This site on a response regulator receiver protein from Bacteroidota poses a mixed chemical problem. Its helices set charged side chains beside greasy ones, while its glycine-rich loops offer much backbone and little to grip.

Target sequence: MKEVSILYICRNADIVDTMVRVINKTENWKGVGVQTDDQAMEIFSENNFDIILLGSGIEDASEKRLRSYFTSRCEDVIVIQHYGGGSGLLQTEILQALSQKE

Starting minibinder, 92 residues: SLEILNAAPEDEPDVWQPDPSDEMKKLYSRLYKELKDGESSTETVTLRRKGKTKKIEATIKAHKDPNGIWYFIIHAVDKNGEEYDFVVAVRN

In silico complex, binder last:
Amino acid sequence: MKEVSILYICRNADIVDTMVRVINKTENWKGVGVQTDDQAMEIFSENNFDIILLGSGIEDASEKRLRSYFTSRCEDVIVIQHYGGGSGLLQTEILQALSQKE
Amino acid sequence: SLEILNAAPEDEPDVWQPDPSDEMKKLYSRLYKELKDGESSTETVTLRRKGKTKKIEATIKAHKDPNGIWYFIIHAVDKNGEEYDFVVAVRN
Repeated sequence: MKEVSILYICRNADIVDTMVRVINKTENWKGVGVQTDDQAMEIFSENNFDIILLGSGIEDASEKRLRSYFTSRCEDVIVIQHYGGGSGLLQTEILQALSQKE
Repeated sequence: SLEILNAAPEDEPDVWQPDPSDEMKKLYSRLYKELKDGESSTETVTLRRKGKTKKIEATIKAHKDPNGIWYFIIHAVDKNGEEYDFVVAVRN
């Protein structure tokens, strides 16, 4: 089963910690979380991600800058704005997004 | 009038999820009024899974986003040691 690498970006540390646990409960998913735009850009430049989740507290200007940064370096990366949730919502949204990849 | 922004669809994954019921909306409305940012409360939470419901004891921590969205960070461990983690987003 192919691993899915997921980067979660959210300003709140407790939400990041919780959502990383939610992501990593799915056997073939590997989640890491960061809080700042600079951390997100740094970890993205050093790793391969299939999915980027934009979480709580991300202002419109940051979202635009991050989306531009990620897509200019990886055309295939999927960026989703996501408030959080549990493993059920996350599985539904991630699997739908992956199915739309050619 | 409280809106849950991230309720999971009932019919997809076969996993326990927070029930977006009127009962749970009343709980979130009460915590919205009672908790300050970063505060926690122990509450009974109703979960649903494919038409079934159950209640568990959970710790709920509040986070207030500047944009007016509140987050309830829910963590629980049931009698069998199974852990539950959710983030519920609401707006009044």

All structures and outcomes here come from calculation, not from measurement. Each trial alters the working design, the best binder so far, and is compared with it. Swapped residues belong to the binder, and the partners they touch belong to the target.

## Trial 1

What follows from alanine 7 to serine, glutamate 12 to arginine, aspartate 85 to lysine and valine 87 to glutamine? The first two loop residues graze Leu89 and Thr92, respectively. On strand 4, Asp85 forms a salt bridge with Arg21, and Val87 rests against Ile15, Thr18 and Met19.

Computed binding goes down sharply, and no reliable complex emerges. Lysine may repel Arg21, and polar glutamine may suit a greasy patch poorly.

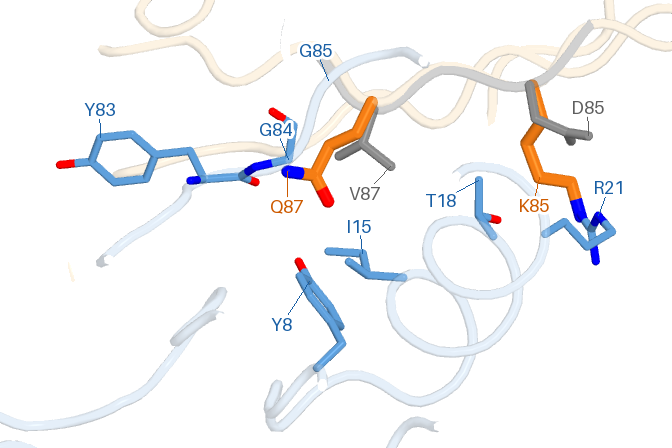
Valine 87 to glutamine and aspartate 85 to lysine, overlaid on the earlier pose near Ile15, Thr18 and Arg21, with old side chains gray, new ones orange and target residues blue. Throughout, dashed lines are the polar contacts of just the one model drawn; a bond that most other predictions lack is treated as absent in the text.

## Trial 2

How do leucine 5 to glutamate, glutamate 83 to serine, tyrosine 84 to arginine and phenylalanine 86 to tyrosine fare? Leu5 leans on the target's Tyr83 and Phe86 on Gly86, while the middle two adjoin Lys25.

The calculation strongly disfavors them. Glu5 holds no partner and Tyr86 only skims Gly86, so lost packing may contribute.

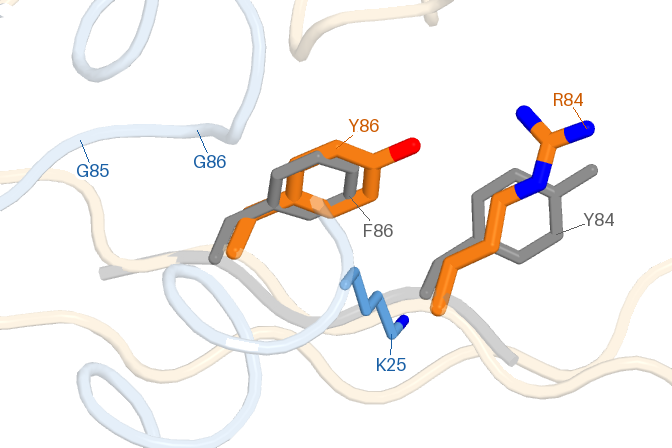
Phenylalanine 86 to tyrosine and tyrosine 84 to arginine, near target Lys25, Gly85 and Gly86.

## Trial 3

Do valine 15 to alanine and glutamate 83 to methionine matter? Val15 brushes Ser87 and Gly88 from a loop, and Glu83 hydrogen-bonds to Lys25 through its own backbone.

The variant ranks about level. Met83 keeps that bond, which needs no particular side chain.

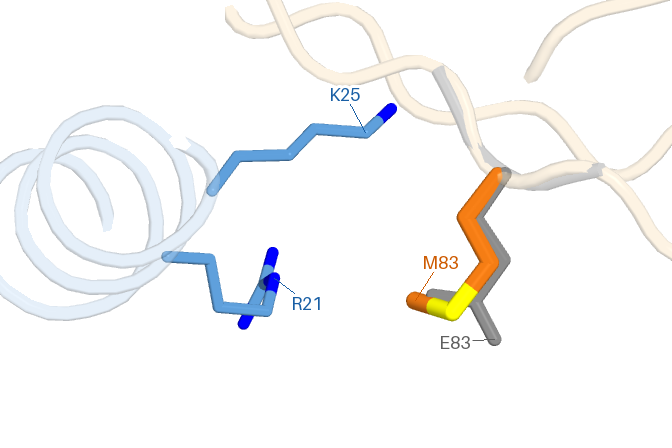
Glutamate 83 to methionine, beside target Arg21 and Lys25.

## Trial 4

What about asparagine 6 to tryptophan, proline 9 to tyrosine, proline 13 to serine and lysine 61 to arginine? Asn6 bonds to the Gly84 backbone, Pro9 grazes Leu89, Pro13 meets Gly88 and Gln91, and Lys61 pairs with Asp14 from strand 2.

These swaps are expected to reduce affinity. Trp6 finds Leu89 and Arg61 keeps the salt bridge, but the binder shifts and Tyr9 and Ser13 lack steady partners. Removing two prolines may loosen the loop.

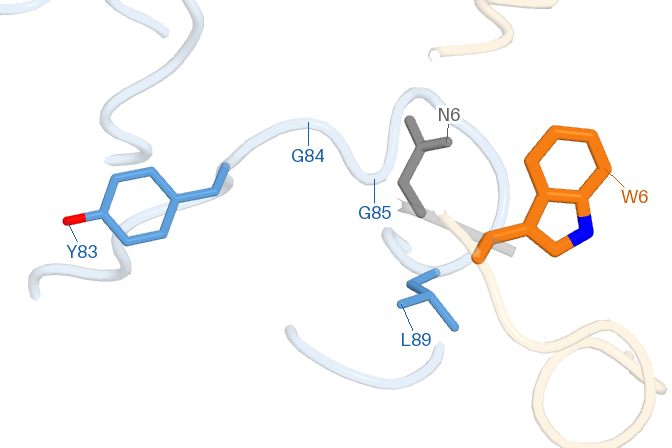
Asparagine 6 to tryptophan, near target Tyr83, Gly84 and Leu89.

## Trial 5

What comes of proline 9 to arginine, tyrosine 71 to phenylalanine, aspartate 85 to glutamate and phenylalanine 86 to arginine? Pro9 skims Leu89, Tyr71 on strand 3 covers Ile15 and Ser56, Asp85 meets Thr18 and Arg21, and Phe86 touches Gly86.

They are predicted to weaken binding greatly. Glu85 still pairs with Arg21 but leaves Thr18, and the binder's Asp65 loses its bond to the Gly57 backbone. The longer acid may fit less snugly.

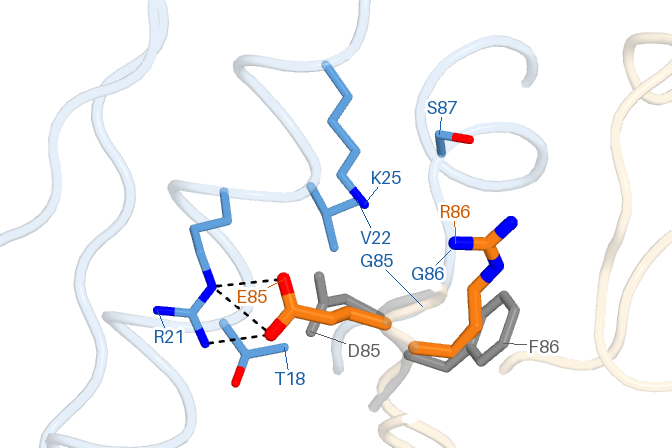
Aspartate 85 to glutamate and phenylalanine 86 to arginine, near target Thr18, Arg21 and Gly86.

## Trial 6

Leu5 lies against the target's Tyr83, and Ala7 brushes Leu89. What do leucine 5 to alanine and alanine 7 to glutamine do?

Computed binding hardly moves. Ala5 leaves Tyr83 and neighboring loop contacts lapse, suggesting that this stretch contributes little here.

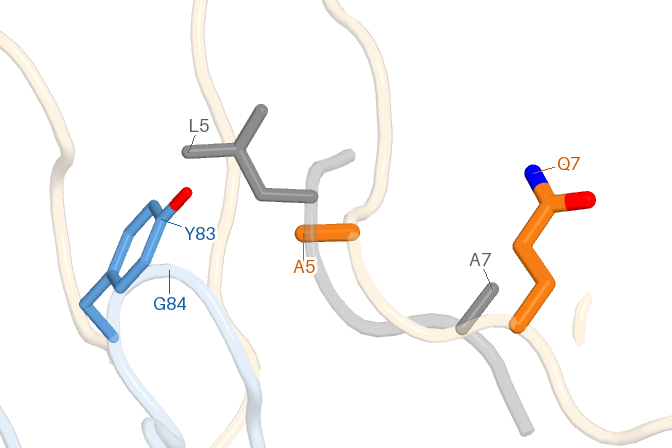
Leucine 5 to alanine and alanine 7 to glutamine, near target Tyr83 and Gly84.

## Trial 7

How does glutamine 17 to tyrosine combine with aspartate 85 to glutamate? Gln17 grazes Gly88 and Leu89 from a loop, while Asp85 engages Thr18 and Arg21.

The pair ranks lower. Yet Tyr17 settles on Leu89, and Glu85 adds a salt bridge with Lys25. The binder's Ala8 and Lys61 lose some packing, but the contacts give no clear explanation.

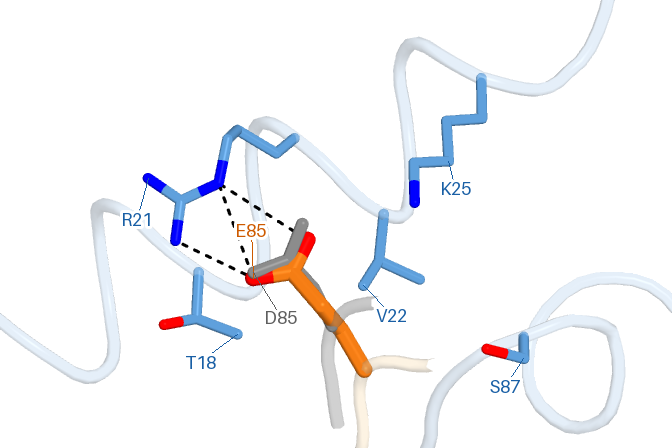
Aspartate 85 to glutamate, among target Thr18, Arg21, Lys25 and Ser87.

## Trial 8

Glu12 skims Thr92, and Tyr71 covers Ile15 and Ser56. Where do glutamate 12 to aspartate and tyrosine 71 to histidine lead?

Predicted affinity stays much the same. His71 still lies on Ile15 and hydrogen-bonds to Ser56, so a smaller, polar ring seems adequate.

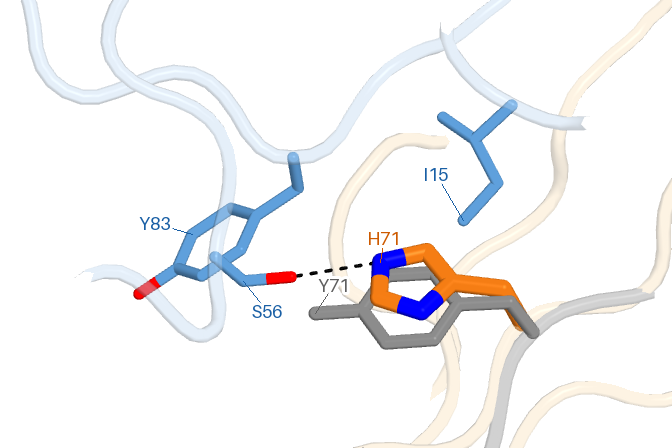
Tyrosine 71 to histidine, near target Ile15, Ser56 and Tyr83.

## Trial 9

What is the effect of glutamate 12 to glutamine, isoleucine 73 to asparagine, aspartate 85 to tyrosine and phenylalanine 86 to leucine? Glu12 grazes Thr92, Ile73 on strand 3 presses on Asp14, Ile15 and Thr18, Asp85 pairs with Arg21, and Phe86 meets Gly86.

The variant ranks far lower, without a trustworthy docked structure. Giving up both a nonpolar anchor and a salt bridge is a plausible cause.

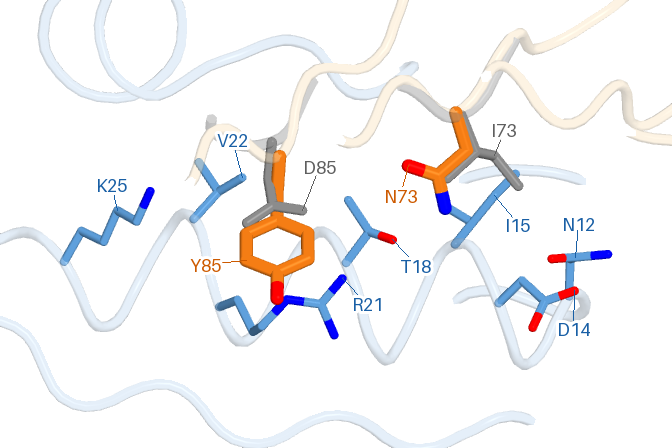
Aspartate 85 to tyrosine and isoleucine 73 to asparagine, overlaid on the earlier pose near target Ile15, Thr18 and Arg21.

## Trial 10

Ile69 on strand 3 touches the target's Tyr83, and the Glu83 backbone bonds to Lys25. Do isoleucine 69 to leucine and glutamate 83 to glutamine make a difference?

The calculation has no real preference. Both contacts persist, as might be expected of such similar shapes.

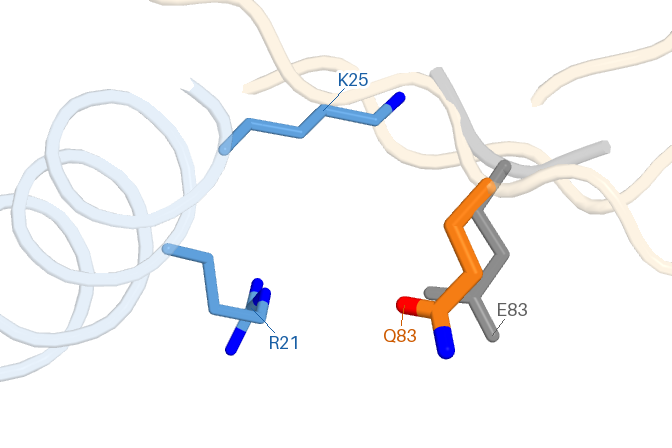
Glutamate 83 to glutamine, beside target Arg21 and Lys25.

## Trial 11

What happens with asparagine 6 to methionine and tyrosine 71 to phenylalanine? Asn6 bonds to the Gly84 backbone, and Tyr71 rests on Ile15 and Ser56.

Computed binding holds steady. Met6 gives up the bond, while Phe71 keeps its partners and adds Gly84. The hydroxyl at 71 appears dispensable.

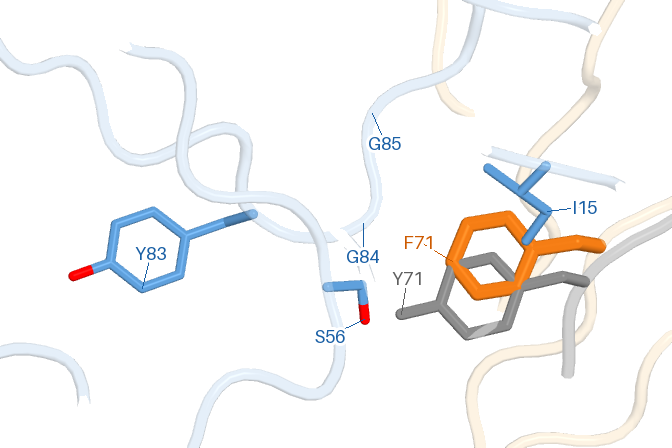
Tyrosine 71 to phenylalanine, near target Ile15, Ser56 and Gly84.

## Trial 12

Glu12 brushes Thr92, and Glu83 uses its backbone to hold Lys25. How do glutamate 12 to aspartate and glutamate 83 to lysine compare?

The ranking is essentially unchanged. The Asp12 backbone bonds to Thr92, and Lys83 keeps its backbone bond despite the reversed charge.

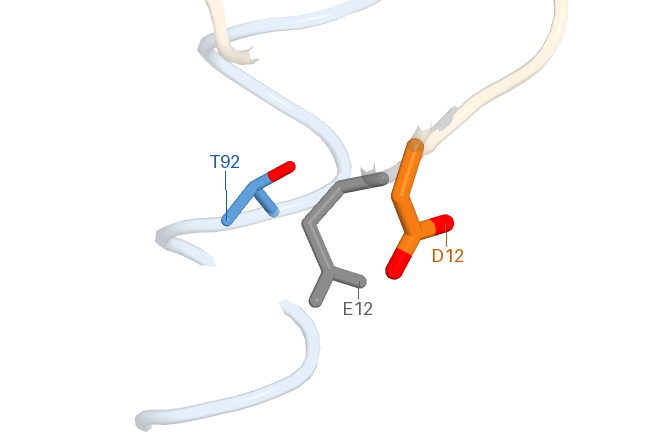
Glutamate 12 to aspartate, beside target Thr92.

## Trial 13

What results from proline 13 to leucine, valine 15 to glutamate, glutamine 17 to tyrosine and serine 29 to alanine? Pro13 meets Gly88 and Gln91, Val15 and Gln17 skim the area around Gly88, and Ser29 in helix 1 has no steady partner.

The calculation favors this set, which becomes the working design. Leu13 lies on Leu89, Glu15 on Gly88, and Tyr17 across Gly85, Gly86 and Leu89. A flat ring plausibly suits exposed glycine backbone, but Tyr17 was also in trial 7, and no swap earns sole credit.

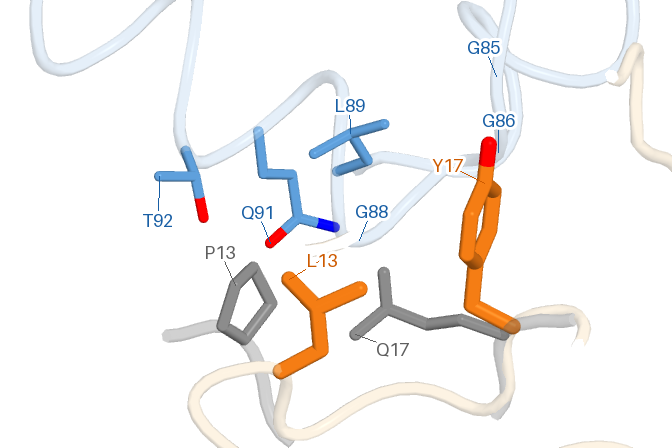
Proline 13 to leucine and glutamine 17 to tyrosine, near target Gly85, Gly86, Gly88 and Leu89.

## Trial 14

How do leucine 5 to glutamine, asparagine 6 to tyrosine, lysine 61 to isoleucine and phenylalanine 86 to tyrosine perform? Leu5 and Asn6 now both touch the target's Tyr83, Lys61 pairs with Asp14, and Phe86 grazes Thr18, Gly85 and Gly86.

A large drop in affinity is predicted. Tyr6 moves to Leu89, Ile61 cannot form the salt bridge, and the binder's Tyr17 leaves the glycines. Either loss could matter.

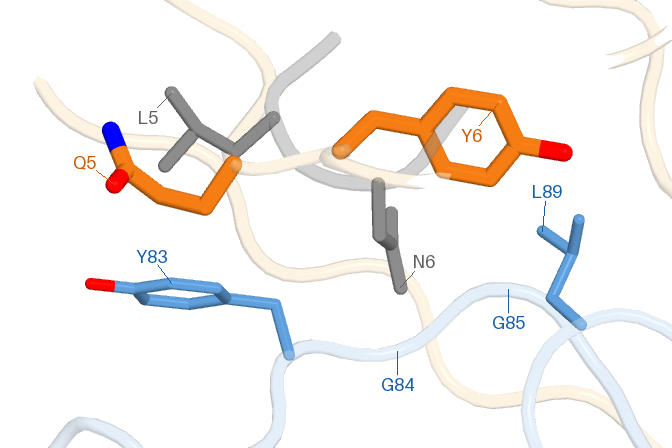
Asparagine 6 to tyrosine and leucine 5 to glutamine, near target Tyr83, Gly84 and Leu89.

## Trial 15

Asn6 adjoins the target's Tyr83, and Asp85 holds Thr18 and Arg21. What do asparagine 6 to isoleucine and aspartate 85 to serine bring?

Computed binding falls steeply. Uncharged Ser85 only brushes Arg21, while Ile6 sits on Gly84 and Gly85, possibly displacing the binder's Tyr17, which loses its glycine contacts.

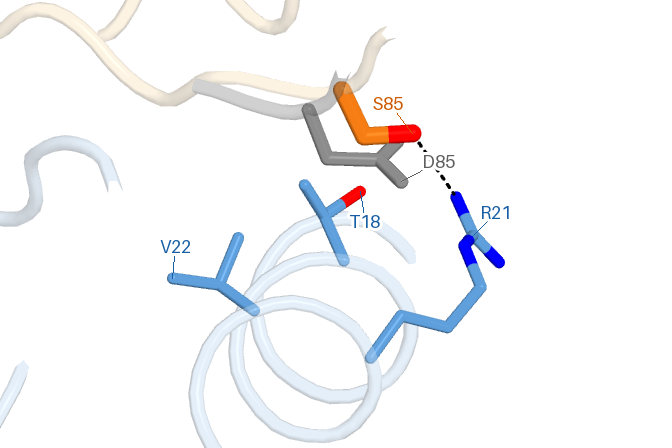
Aspartate 85 to serine, near target Thr18, Arg21 and Val22.

## Trial 16

What of proline 20 to alanine and glycine 51 to lysine, at two loop positions with no steady target partner?

They are expected to enhance affinity, and both join the working design. Neither new residue engages the target, though the binder's His63 gains a hydrogen bond to Ser56. The effect is presumably indirect, and the contacts leave its cause open.

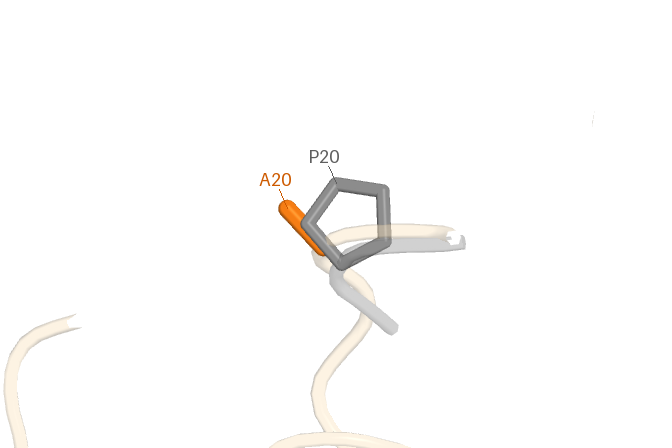
Proline 20 to alanine, with no target residue close enough to draw.

## Trial 17

Glu15 now hydrogen-bonds to Ser87, Gln91 and the Gly88 backbone, while Tyr71 touches Ile15, Ser56 and Tyr83. What follows from glutamate 15 to isoleucine and tyrosine 71 to leucine?

The pair is heavily disfavored by the calculation. Isoleucine cannot make those bonds, and Leu71 misses Tyr83. Both the acid and the ring may count.

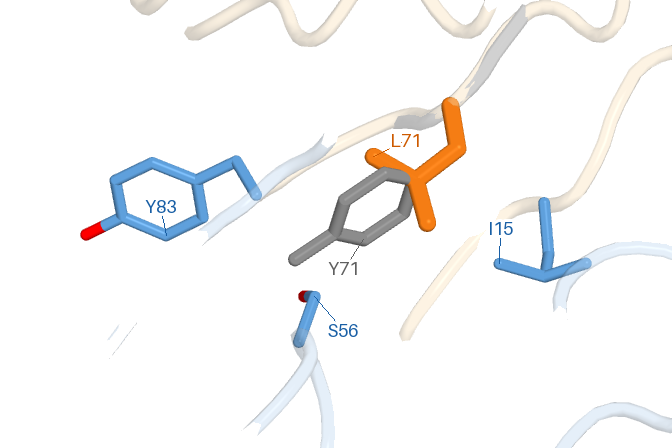
Tyrosine 71 to leucine, near target Ile15, Ser56 and Tyr83.

## Trial 18

How does the binder take alanine 8 to tryptophan, tyrosine 17 to glutamine, lysine 61 to asparagine and histidine 63 to threonine? Ala8 grazes Leu89, Tyr17 covers the glycines and Leu89, Lys61 pairs with Asp14, and His63 on strand 2 bonds to Asn12 and Ser56.

It ranks much lower. Trp8 spreads over Leu89, Thr92 and Glu93, but that apparently cannot offset Gln17 covering less, Asn61 leaving Asp14 and Thr63 losing Ser56.

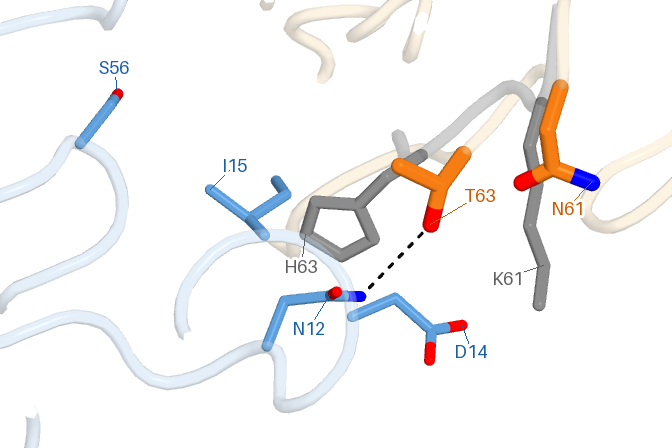
Histidine 63 to threonine and lysine 61 to asparagine, near target Asn12, Asp14, Ile15 and Ser56.

## Trial 19

Leu5 rests on the target's Tyr83, and Tyr17 on Gly85, Gly86 and Leu89. What do leucine 5 to methionine and tyrosine 17 to phenylalanine change?

They are predicted to weaken binding. Both keep the same partners, so the contacts do not say why.

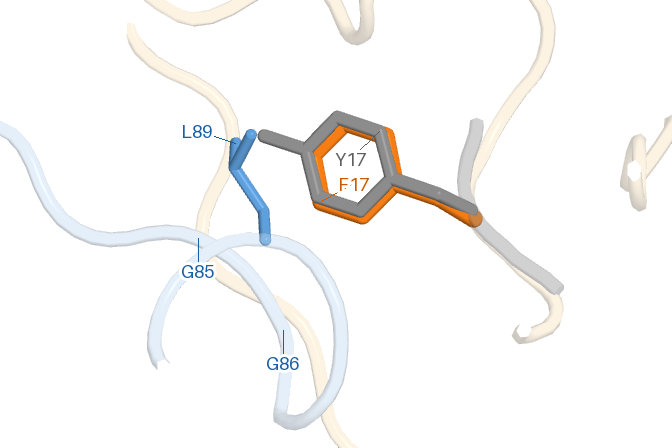
Tyrosine 17 to phenylalanine, beside target Gly85, Gly86 and Leu89.

## The resulting design

The best design comes from trial 16 and retains the swaps of trial 13. It ranks far above the start, with a confidently predicted interface.

Final sequence: SLEILNAAPEDELDEWYPDASDEMKKLYARLYKELKDGESSTETVTLRRKKKTKKIEATIKAHKDPNGIWYFIIHAVDKNGEEYDFVVAVRN

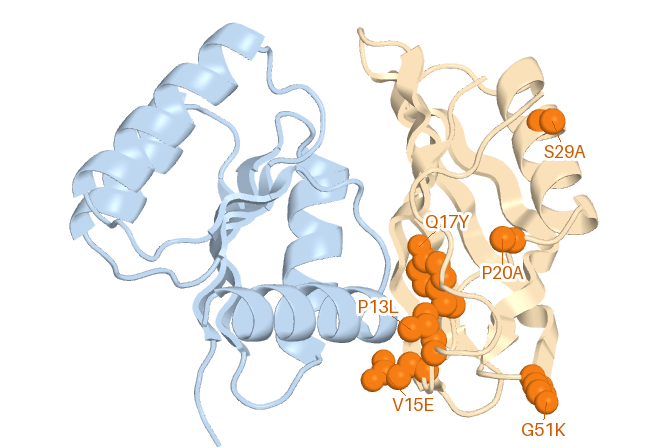
The final complex, with the target pale blue, the binder pale orange and side chains that differ from the start as orange spheres.

## What the target wants

The predictions favor a nonpolar center on the binder's strands, with Ile73, Val87 and a ring at 71 covering the target's Ile15, Thr18 and Met19. Around it, they favor a short acid at binder position 85 for Arg21, lysine at 61 for Asp14, and histidine at 63 for Asn12 and Ser56. In the binder's loop, they favor Leu13, Glu15 and Tyr17 together, supplying grease for Leu89, hydrogen bonds for Ser87 and Gln91, and a flat face for the glycines. Binder Ala20 and Lys51 are favored as a pair, and position 83 tolerates varied side chains.

They argue against polar residues in the center, removing either salt bridge, and replacing binder Asp85 or Phe86. Because these swaps all came in groups, each warning is an inference.